Editing a minibinder against a CBM6 domain-containing protein

The target is a CBM6 domain-containing protein from Cyanophyceae.

Target sequence: MLKQIGSVMLVSAIALITSPANAQTCAALPVVGGSGARVQKTVSPPGAGPVVRDNWNTDFSVGRQGYRSYVATITPKNSGTYTILMNLKYSNDSVDKVFDEKVVLKQGQPYRIQGTTRIGSTPYQVNLSVGGVEAIGNTYVASVAGCR

Starting binder sequence: GFDLDDEEDVRDLALYLVRKARNNGVDPRALVGGSDDVDDAERALIDFLTEVIRRPGQSPDDRAFNSDLAGALERSDADFRRRLLAAFLDAAQ

Structure prediction before any mutation:
Amino acid sequence: MLKQIGSVMLVSAIALITSPANAQTCAALPVVGGSGARVQKTVSPPGAGPVVRDNWNTDFSVGRQGYRSYVATITPKNSGTYTILMNLKYSNDSVDKVFDEKVVLKQGQPYRIQGTTRIGSTPYQVNLSVGGVEAIGNTYVASVAGCR
Amino acid sequence: GFDLDDEEDVRDLALYLVRKARNNGVDPRALVGGSDDVDDAERALIDFLTEVIRRPGQSPDDRAFNSDLAGALERSDADFRRRLLAAFLDAAQ
């Protein structure tokens, strides 16, 4: 009689100790020139000529806070092949390309990219490029978080 | 680069417009009315682009691209408008 209840209570107590620390270790970065920290975009044709530059690039502002890494999350509204680049921009006009790949994305499924900062330096912006001719007309939602 | 005289670039633009409409809850065929009237169809596309830049969550780059595209369509000649409408209706199929 006395032995059944103790095992269940111990398992429940251990599960309650695990903390979901994700929200405290990462912060969303604001979109430069927009409001908030996320964008919805439809991939334009590549830029040139009289129809201006393409809309493939989004800049995210890194505030006063230093971060060890930056995580881009891209959620496609259309499945397809996206060409994705992620760059960390530093105040000395240098750039680290931390991602440059064609990726097959599935509608509604978030895709995450991580880049790490230089030792002793903090980028002032993260540039995320989502495009490619295979993705013209595809819509996606994107955000970038800084993580410690 | 993108060139409005290049047929591949016209097709890519048409695909963009069709998908932009669908992703904003607009039926592309209804947008242009299924019309053979090229000028009415182009006016509808320009109006759509002008409206979409005012929607919430529109990124600065999307606003800039759609605004400049609306301007380029306004200044386009009748031959380009025919080619774009044909490509648009084909992509909307």
């Amino acid at each position: 009689m006395l032995k059944q209840i103790g095992s269940v209570m111990l398992v429940s107590a251990i599960a309650l100790i695990t903390s979901p620390a994700n929200a405290q270790t990462c912060a969303a970065l604001p979109v430069v020139g927009g409001s908030g920290a996320r964008v919805q975009k439809t991939v334009s044709p590549p830029g040139a000529g009289p129809v201006v530059r393409d809309n493939w690039n989004t800049d995210f502002s890194v505030g006063r806070q230093g971060y060890r890494s930056y995580v881009a999350t891209i959620t496609p509204k259309n499945s397809g092949t996206y060409t994705i680049l992620m760059n960390l921009k530093y105040s000395n006009d240098s750039v680290d390309k931390v991602f440059d790949e064609k990726v097959v994305l599935k509608q509604g499924q978030p895709y995450r990219i991580q880049g790490t900062t230089r030792i002793g330096s903090t980028p002032y912006q993260v540039n995320l490029s989502v495009g490619g001719v295979e993705a013209i007309g595809n819509t996606y939602v994107a955000s970038v978080a800084g993580c410690r | 680069g993108f060139d409005l005289d290049d047929e591949e670039d016209v097709r890519d633009l048409a695909l963009y417009l069709v998908r932009k409409a669908r992703n904003n809850g607009v039926d592309p065929r209804a947008l242009v009315g299924g019309s053979d009237d090229v000028d009415d169809a182009e006016r509808a596309l320009i109006d759509f682009l002008t409206e979409v830049i005012r929607r919430p969550g529109q990124s600065p780059d999307d606003r800039a691209f759609n605004s400049d595209l609306a301007g380029a369509l306004e200044r386009s000649d009748a031959d380009f408008r025919r080619r774009l409408l044909a490509a648009f209706l084909d992509a909307a199929q």

All structures and binding outcomes described here are computed, not measured.

1. Binder R19, in helix 1, hydrogen-bonds to target N138 and the I136 backbone. Binder D62, in helix 4, hydrogen-bonds to target N55 and the T42 backbone. Is predicted binding preserved, improved, or reduced following R19Q/D62N? Result: Reduced. No reliable binding mode emerges, and the starting design remains the incumbent. Removing the charges may weaken these bonds, though either edit could be responsible.

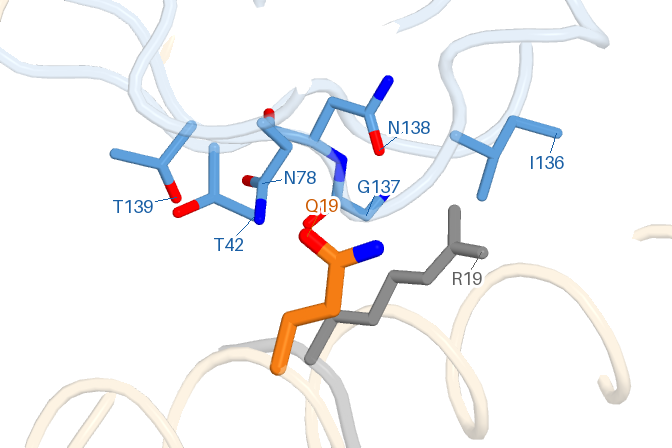
R19Q near target I136, G137 and N138, with the old side chain gray, the new one orange and target residues blue. Each close-up shows one of several predicted models, with close polar atoms joined by dashes; the description keeps to bonds found in a majority of the models.

2. Binder D12, in helix 1, rests against target I136, while binder A72, in helix 4, grazes target V51. What is the expected binding outcome of D12L/A72L? Result: Probably much improved binding, making this the incumbent. L12 keeps the contact with target I136, and L72 brushes target V52. Leucine plausibly suits the nonpolar I136 better than a carboxylate does, but neither edit is tested alone.

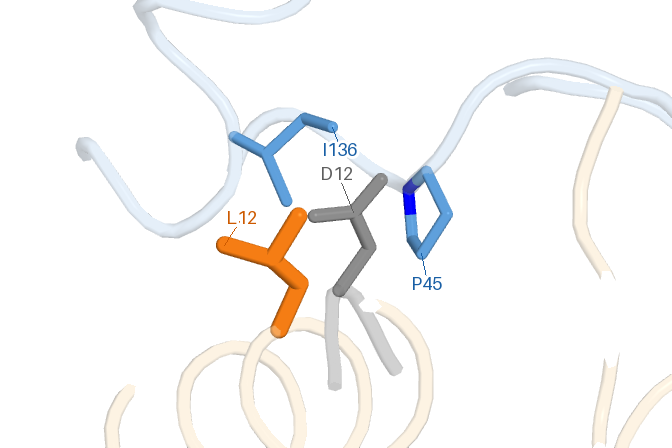
D12L beside target P45 and I136.

3. Binder N23, in helix 1, hydrogen-bonds to target T42 and T139. Binder P60, in helix 4, lies against target V32 and G33. Is N23S/P60A predicted to improve binding, or is it a liability? Result: Neither; it's about neutral, and the incumbent stays. Both smaller residues make only faint contact. Binder K20 gains a hydrogen bond to target T42, which may offset the losses.

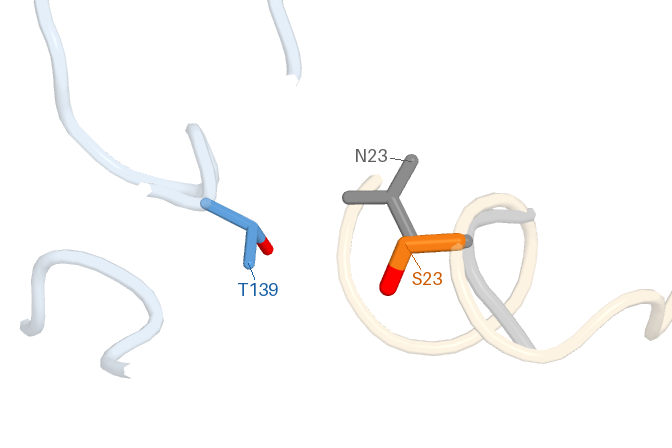
N23S beside target T139.

4. Binder P60 meets target V32 and G33, and binder F65, also in helix 4, covers target S44, P45 and V52 through D54. Can P60W/F65I be regarded as beneficial for modelled engagement of the target? Result: No, it is highly detrimental. Neither new residue holds a steady contact, and the binder shifts, losing its D61 salt bridge to target K41 and its D62 hydrogen bond to target N55. Bulky tryptophan or beta-branched isoleucine may unseat helix 4.

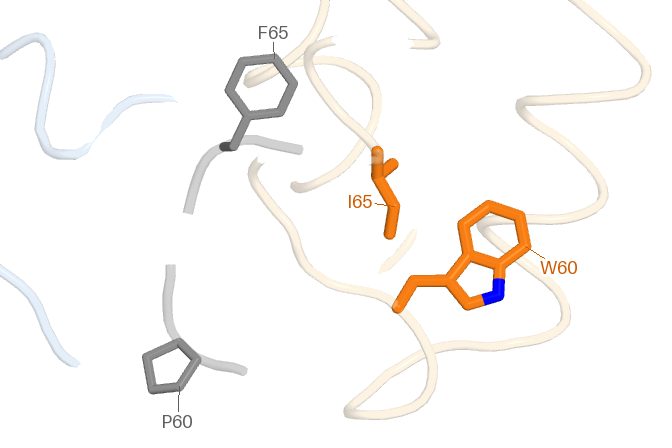
P60W/F65I, with no target residue near enough to draw.

5. Binder L12 contacts target I136, and binder F65 lies over the target loop residues around P45 and V52. Is predicted binding preserved, improved, or reduced following L12R/F65K? Result: Greatly reduced. The binder cannot be placed with confidence. Both edits bring charge to largely nonpolar contacts, where shedding water is probably costly.

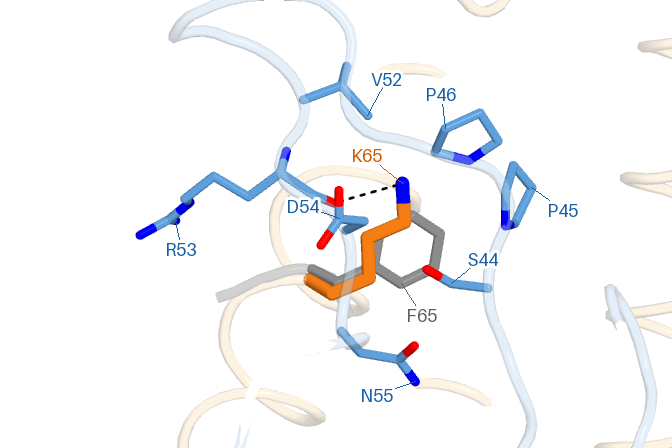
F65K among target S44, P45, P46 and V52 through N55.

6. Binder N23 bonds to target T42 and T139, while binder F65 sits on the target's P45 and V52 patch. What is the expected binding outcome of N23R/F65K? Result: Probably much diminished binding, with no dependable pose. A second setback involving F65K suggests that lysine replaces the ring poorly, although the long arginine may also contribute.

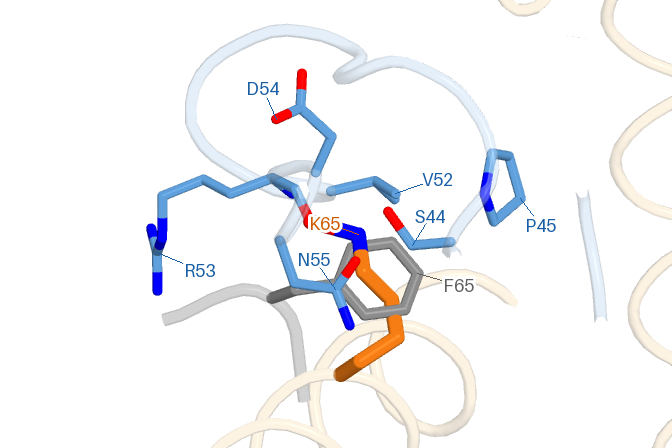
F65K with target S44, P45 and V52 through N55.

7. The binder's terminal G1 grazes target A48, and its K20, in helix 1, grazes target T42. Binder I53, in helix 3, has no lasting target contact. Is G1Q/K20L/I53R predicted to improve binding, or is it a liability? Result: It improves predicted binding and becomes the incumbent. Q1 settles against target G49 and L20 against target T42, while binder R53 stays off the interface. Closer packing could explain the gain, but the credit cannot be divided.

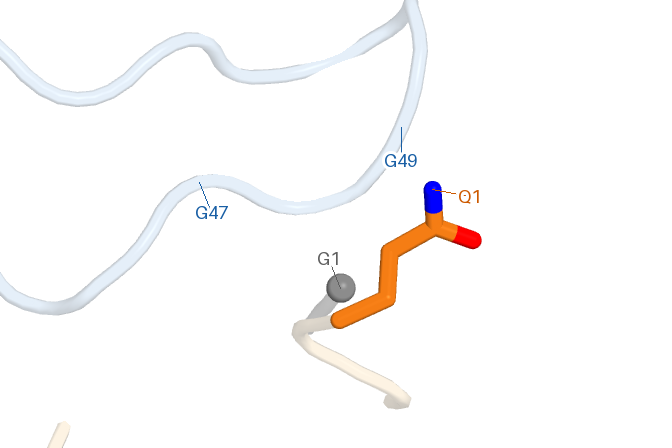
G1Q near target G47 and G49.

8. Binder R19 hydrogen-bonds to the backbone of target I136, and binder N23 now bonds to target N78 and the G137 backbone. Can R19M/N23Q be regarded as beneficial for predicted engagement? Result: No, it is strongly detrimental, leaving the pose uncertain. Methionine's side chain cannot donate arginine's hydrogen bond, and glutamine's extra length may misplace the amide.

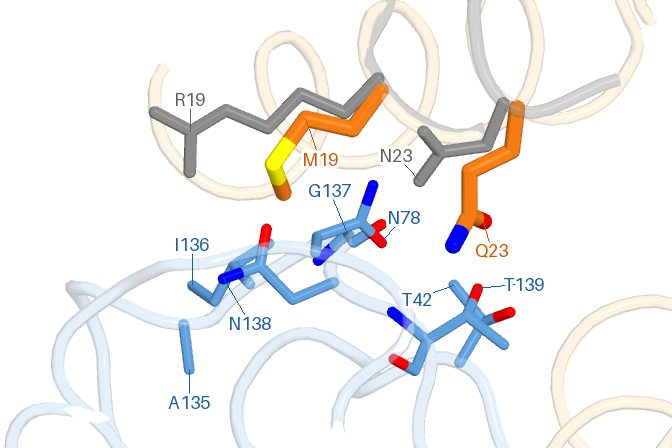
R19M/N23Q facing target T42, N78 and A135 through T139.

9. Binder F2, in the opening loop, leans on target A48, and binder L72 skims target V51 and V52. Is computed binding preserved, improved, or reduced following F2I/L72V? Result: Roughly preserved, so the incumbent is kept. I2 lightly touches target P46, G47 and A48, and V72 skims the same valines as before. These peripheral sites appear to accept other nonpolar shapes.

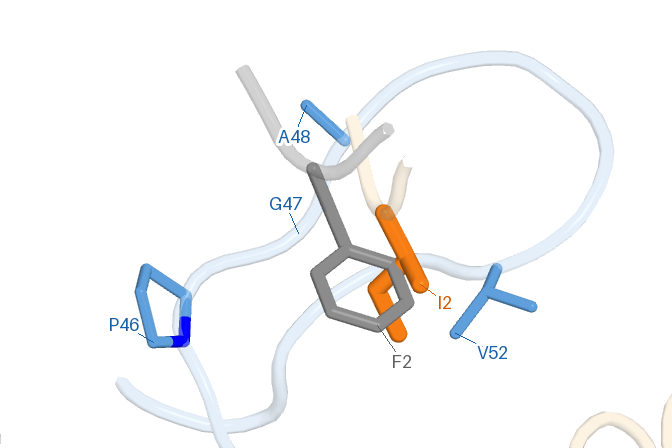
F2I near target P46, G47, A48 and V52.

10. Binder Y16, in helix 1, spans target T42 through P45 and I136, and binder R19 bonds to the backbone of that isoleucine. What is the expected binding outcome of Y16R/R19K? Result: Probably sharply diminished binding. No convincing complex forms. Losing the broad aromatic surface is a likely cause, and lysine may lack arginine's reach and bonding geometry despite sharing its charge.

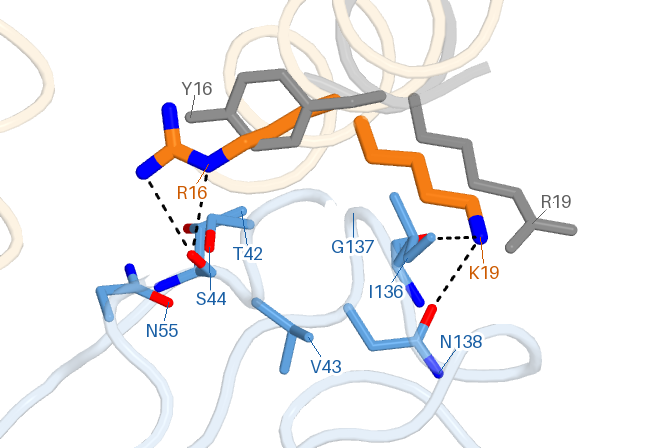
Y16R/R19K near target T42 through S44 and I136 through N138.

11. Binder F2 contacts target A48, and binder F65 contacts target S44, P45 and V52. Does F2M/F65R improve modelled binding, or is it a liability? Result: It's a liability. M2 meets target P45 and A48 and forms a backbone hydrogen bond with G47. R65 bonds to the backbone of target R53 but leaves P45. The new bonds may not repay the cost of putting charge on this patch.

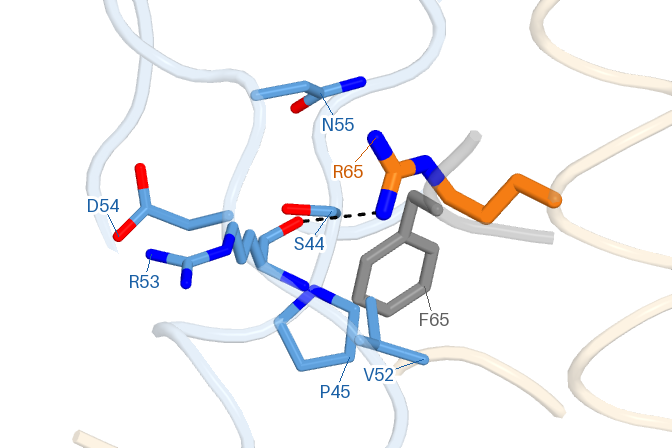
F65R among target S44, P45 and V52 through N55.

12. Binder T50, in helix 3, and S67, in helix 4, make no stable contact with the target. Can T50D/S67A be regarded as beneficial for predicted engagement? Result: Yes, it is beneficial, and this design becomes the incumbent. Neither new residue engages the target, so their contacts do not explain the gain. Alanine's preference for helices might play a part.

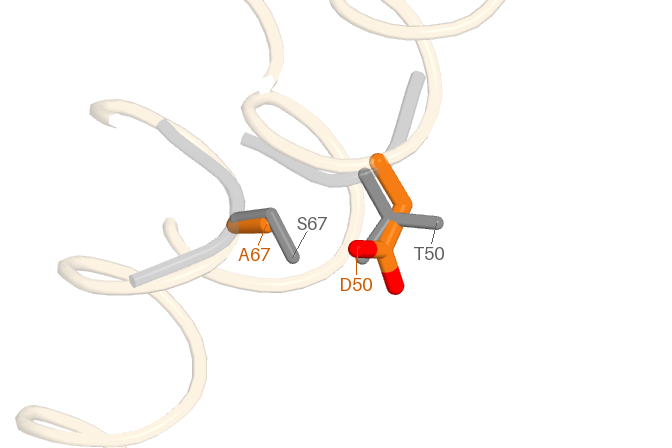
T50D/S67A, with no target residue within drawing range.

13. Binder F2 now contacts target P45, A48 and V52 and shares a backbone hydrogen bond with G47. Binder R19 bonds to the target I136 backbone, while binder loop residue Q58 has no steady target partner. Is predicted binding preserved, improved, or reduced following F2Y/R19L/Q58D? Result: Greatly reduced. Y2 and L19 still touch the target, but both hydrogen bonds vanish, and D58 stays unengaged. Binder Y16, L20 and N23 also lose contacts, suggesting that helix 1 loosens, perhaps for want of R19.

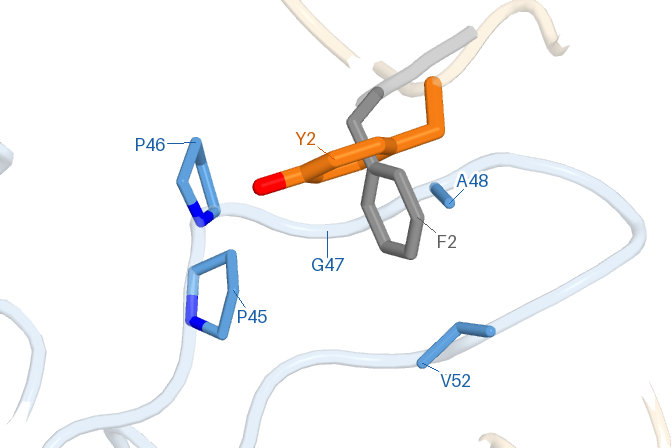
F2Y beside target P45 through A48 and V52.

14. Binder Y16 lies across target V43, S44, P45 and I136, and binder L20 rests on target T42. What is the expected binding outcome of Y16R/L20A? Result: Probably far weaker binding, with no trustworthy placement. Both edits strip nonpolar surface from helix 1. Binder R19 is intact this time, which strengthens the suspicion that Y16 matters, though L20A may share the blame.

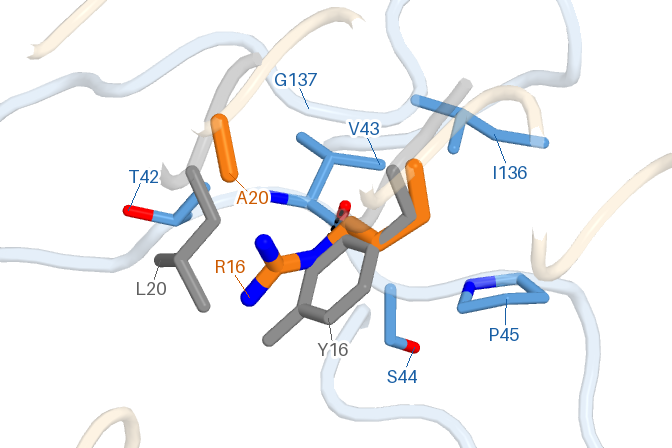
Y16R/L20A facing target T42 through P45, I136 and G137.

15. Binder N23 hydrogen-bonds to target N78, T139 and the G137 backbone, and binder F65 covers target S44, P45 and V52. Is N23T/F65L predicted to improve binding, or is it a liability? Result: Neither; it's roughly neutral, and the incumbent stands. T23 only brushes target G137 and T139, and L65 retains target S44. The thinner contacts do not explain this tolerance, but neither the amide nor the ring seems essential.

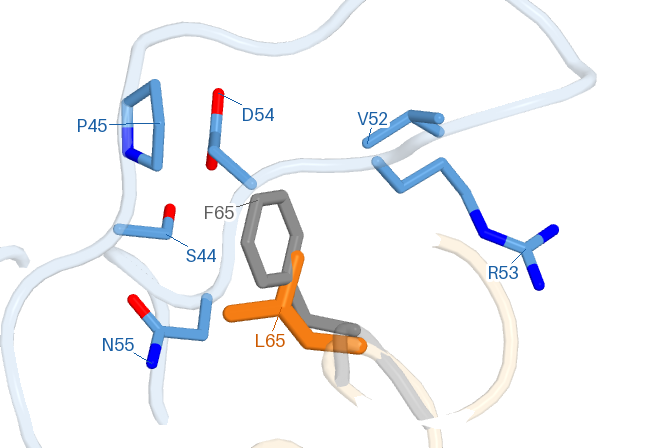
F65L among target S44, P45 and V52 through N55.

The best overall is design 12, which carries G1Q/D12L/K20L/T50D/I53R/S67A/A72L. It has a confidently modelled interface and is predicted to bind far better than the start.

Final binder sequence: QFDLDDEEDVRLLALYLVRLARNNGVDPRALVGGSDDVDDAERALIDFLDEVRRRPGQSPDDRAFNADLAGLLERSDADFRRRLLAAFLDAAQ

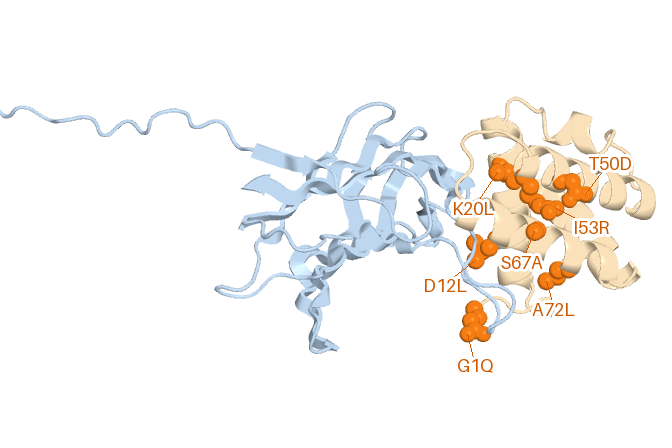
The final complex, with the target pale blue, the binder pale orange and side chains that differ from the start as orange spheres.

For this target, the predictions favor nonpolar packing supported by hydrogen bonds to its backbone. On binder helix 1, that means L12 against target V133 and I136, aromatic Y16 across target V43 through P45, R19 bonding to the target I136 backbone, and L20 on target T42. On binder helix 4, acidic D61 pairs with target K41, D62 bonds to target T42 and N55, and position 65 suits phenylalanine or leucine near target S44. Binder position 2 accepts phenylalanine or isoleucine by target A48, and position 23 accepts small polar residues.

The predictions disfavor replacing binder Y16 or R19 and placing positive charge at binder position 65. Designs containing L12R, P60W/F65I or a longer side chain at position 23 also fare poorly. Because every design combines edits, each single-position preference remains an inference.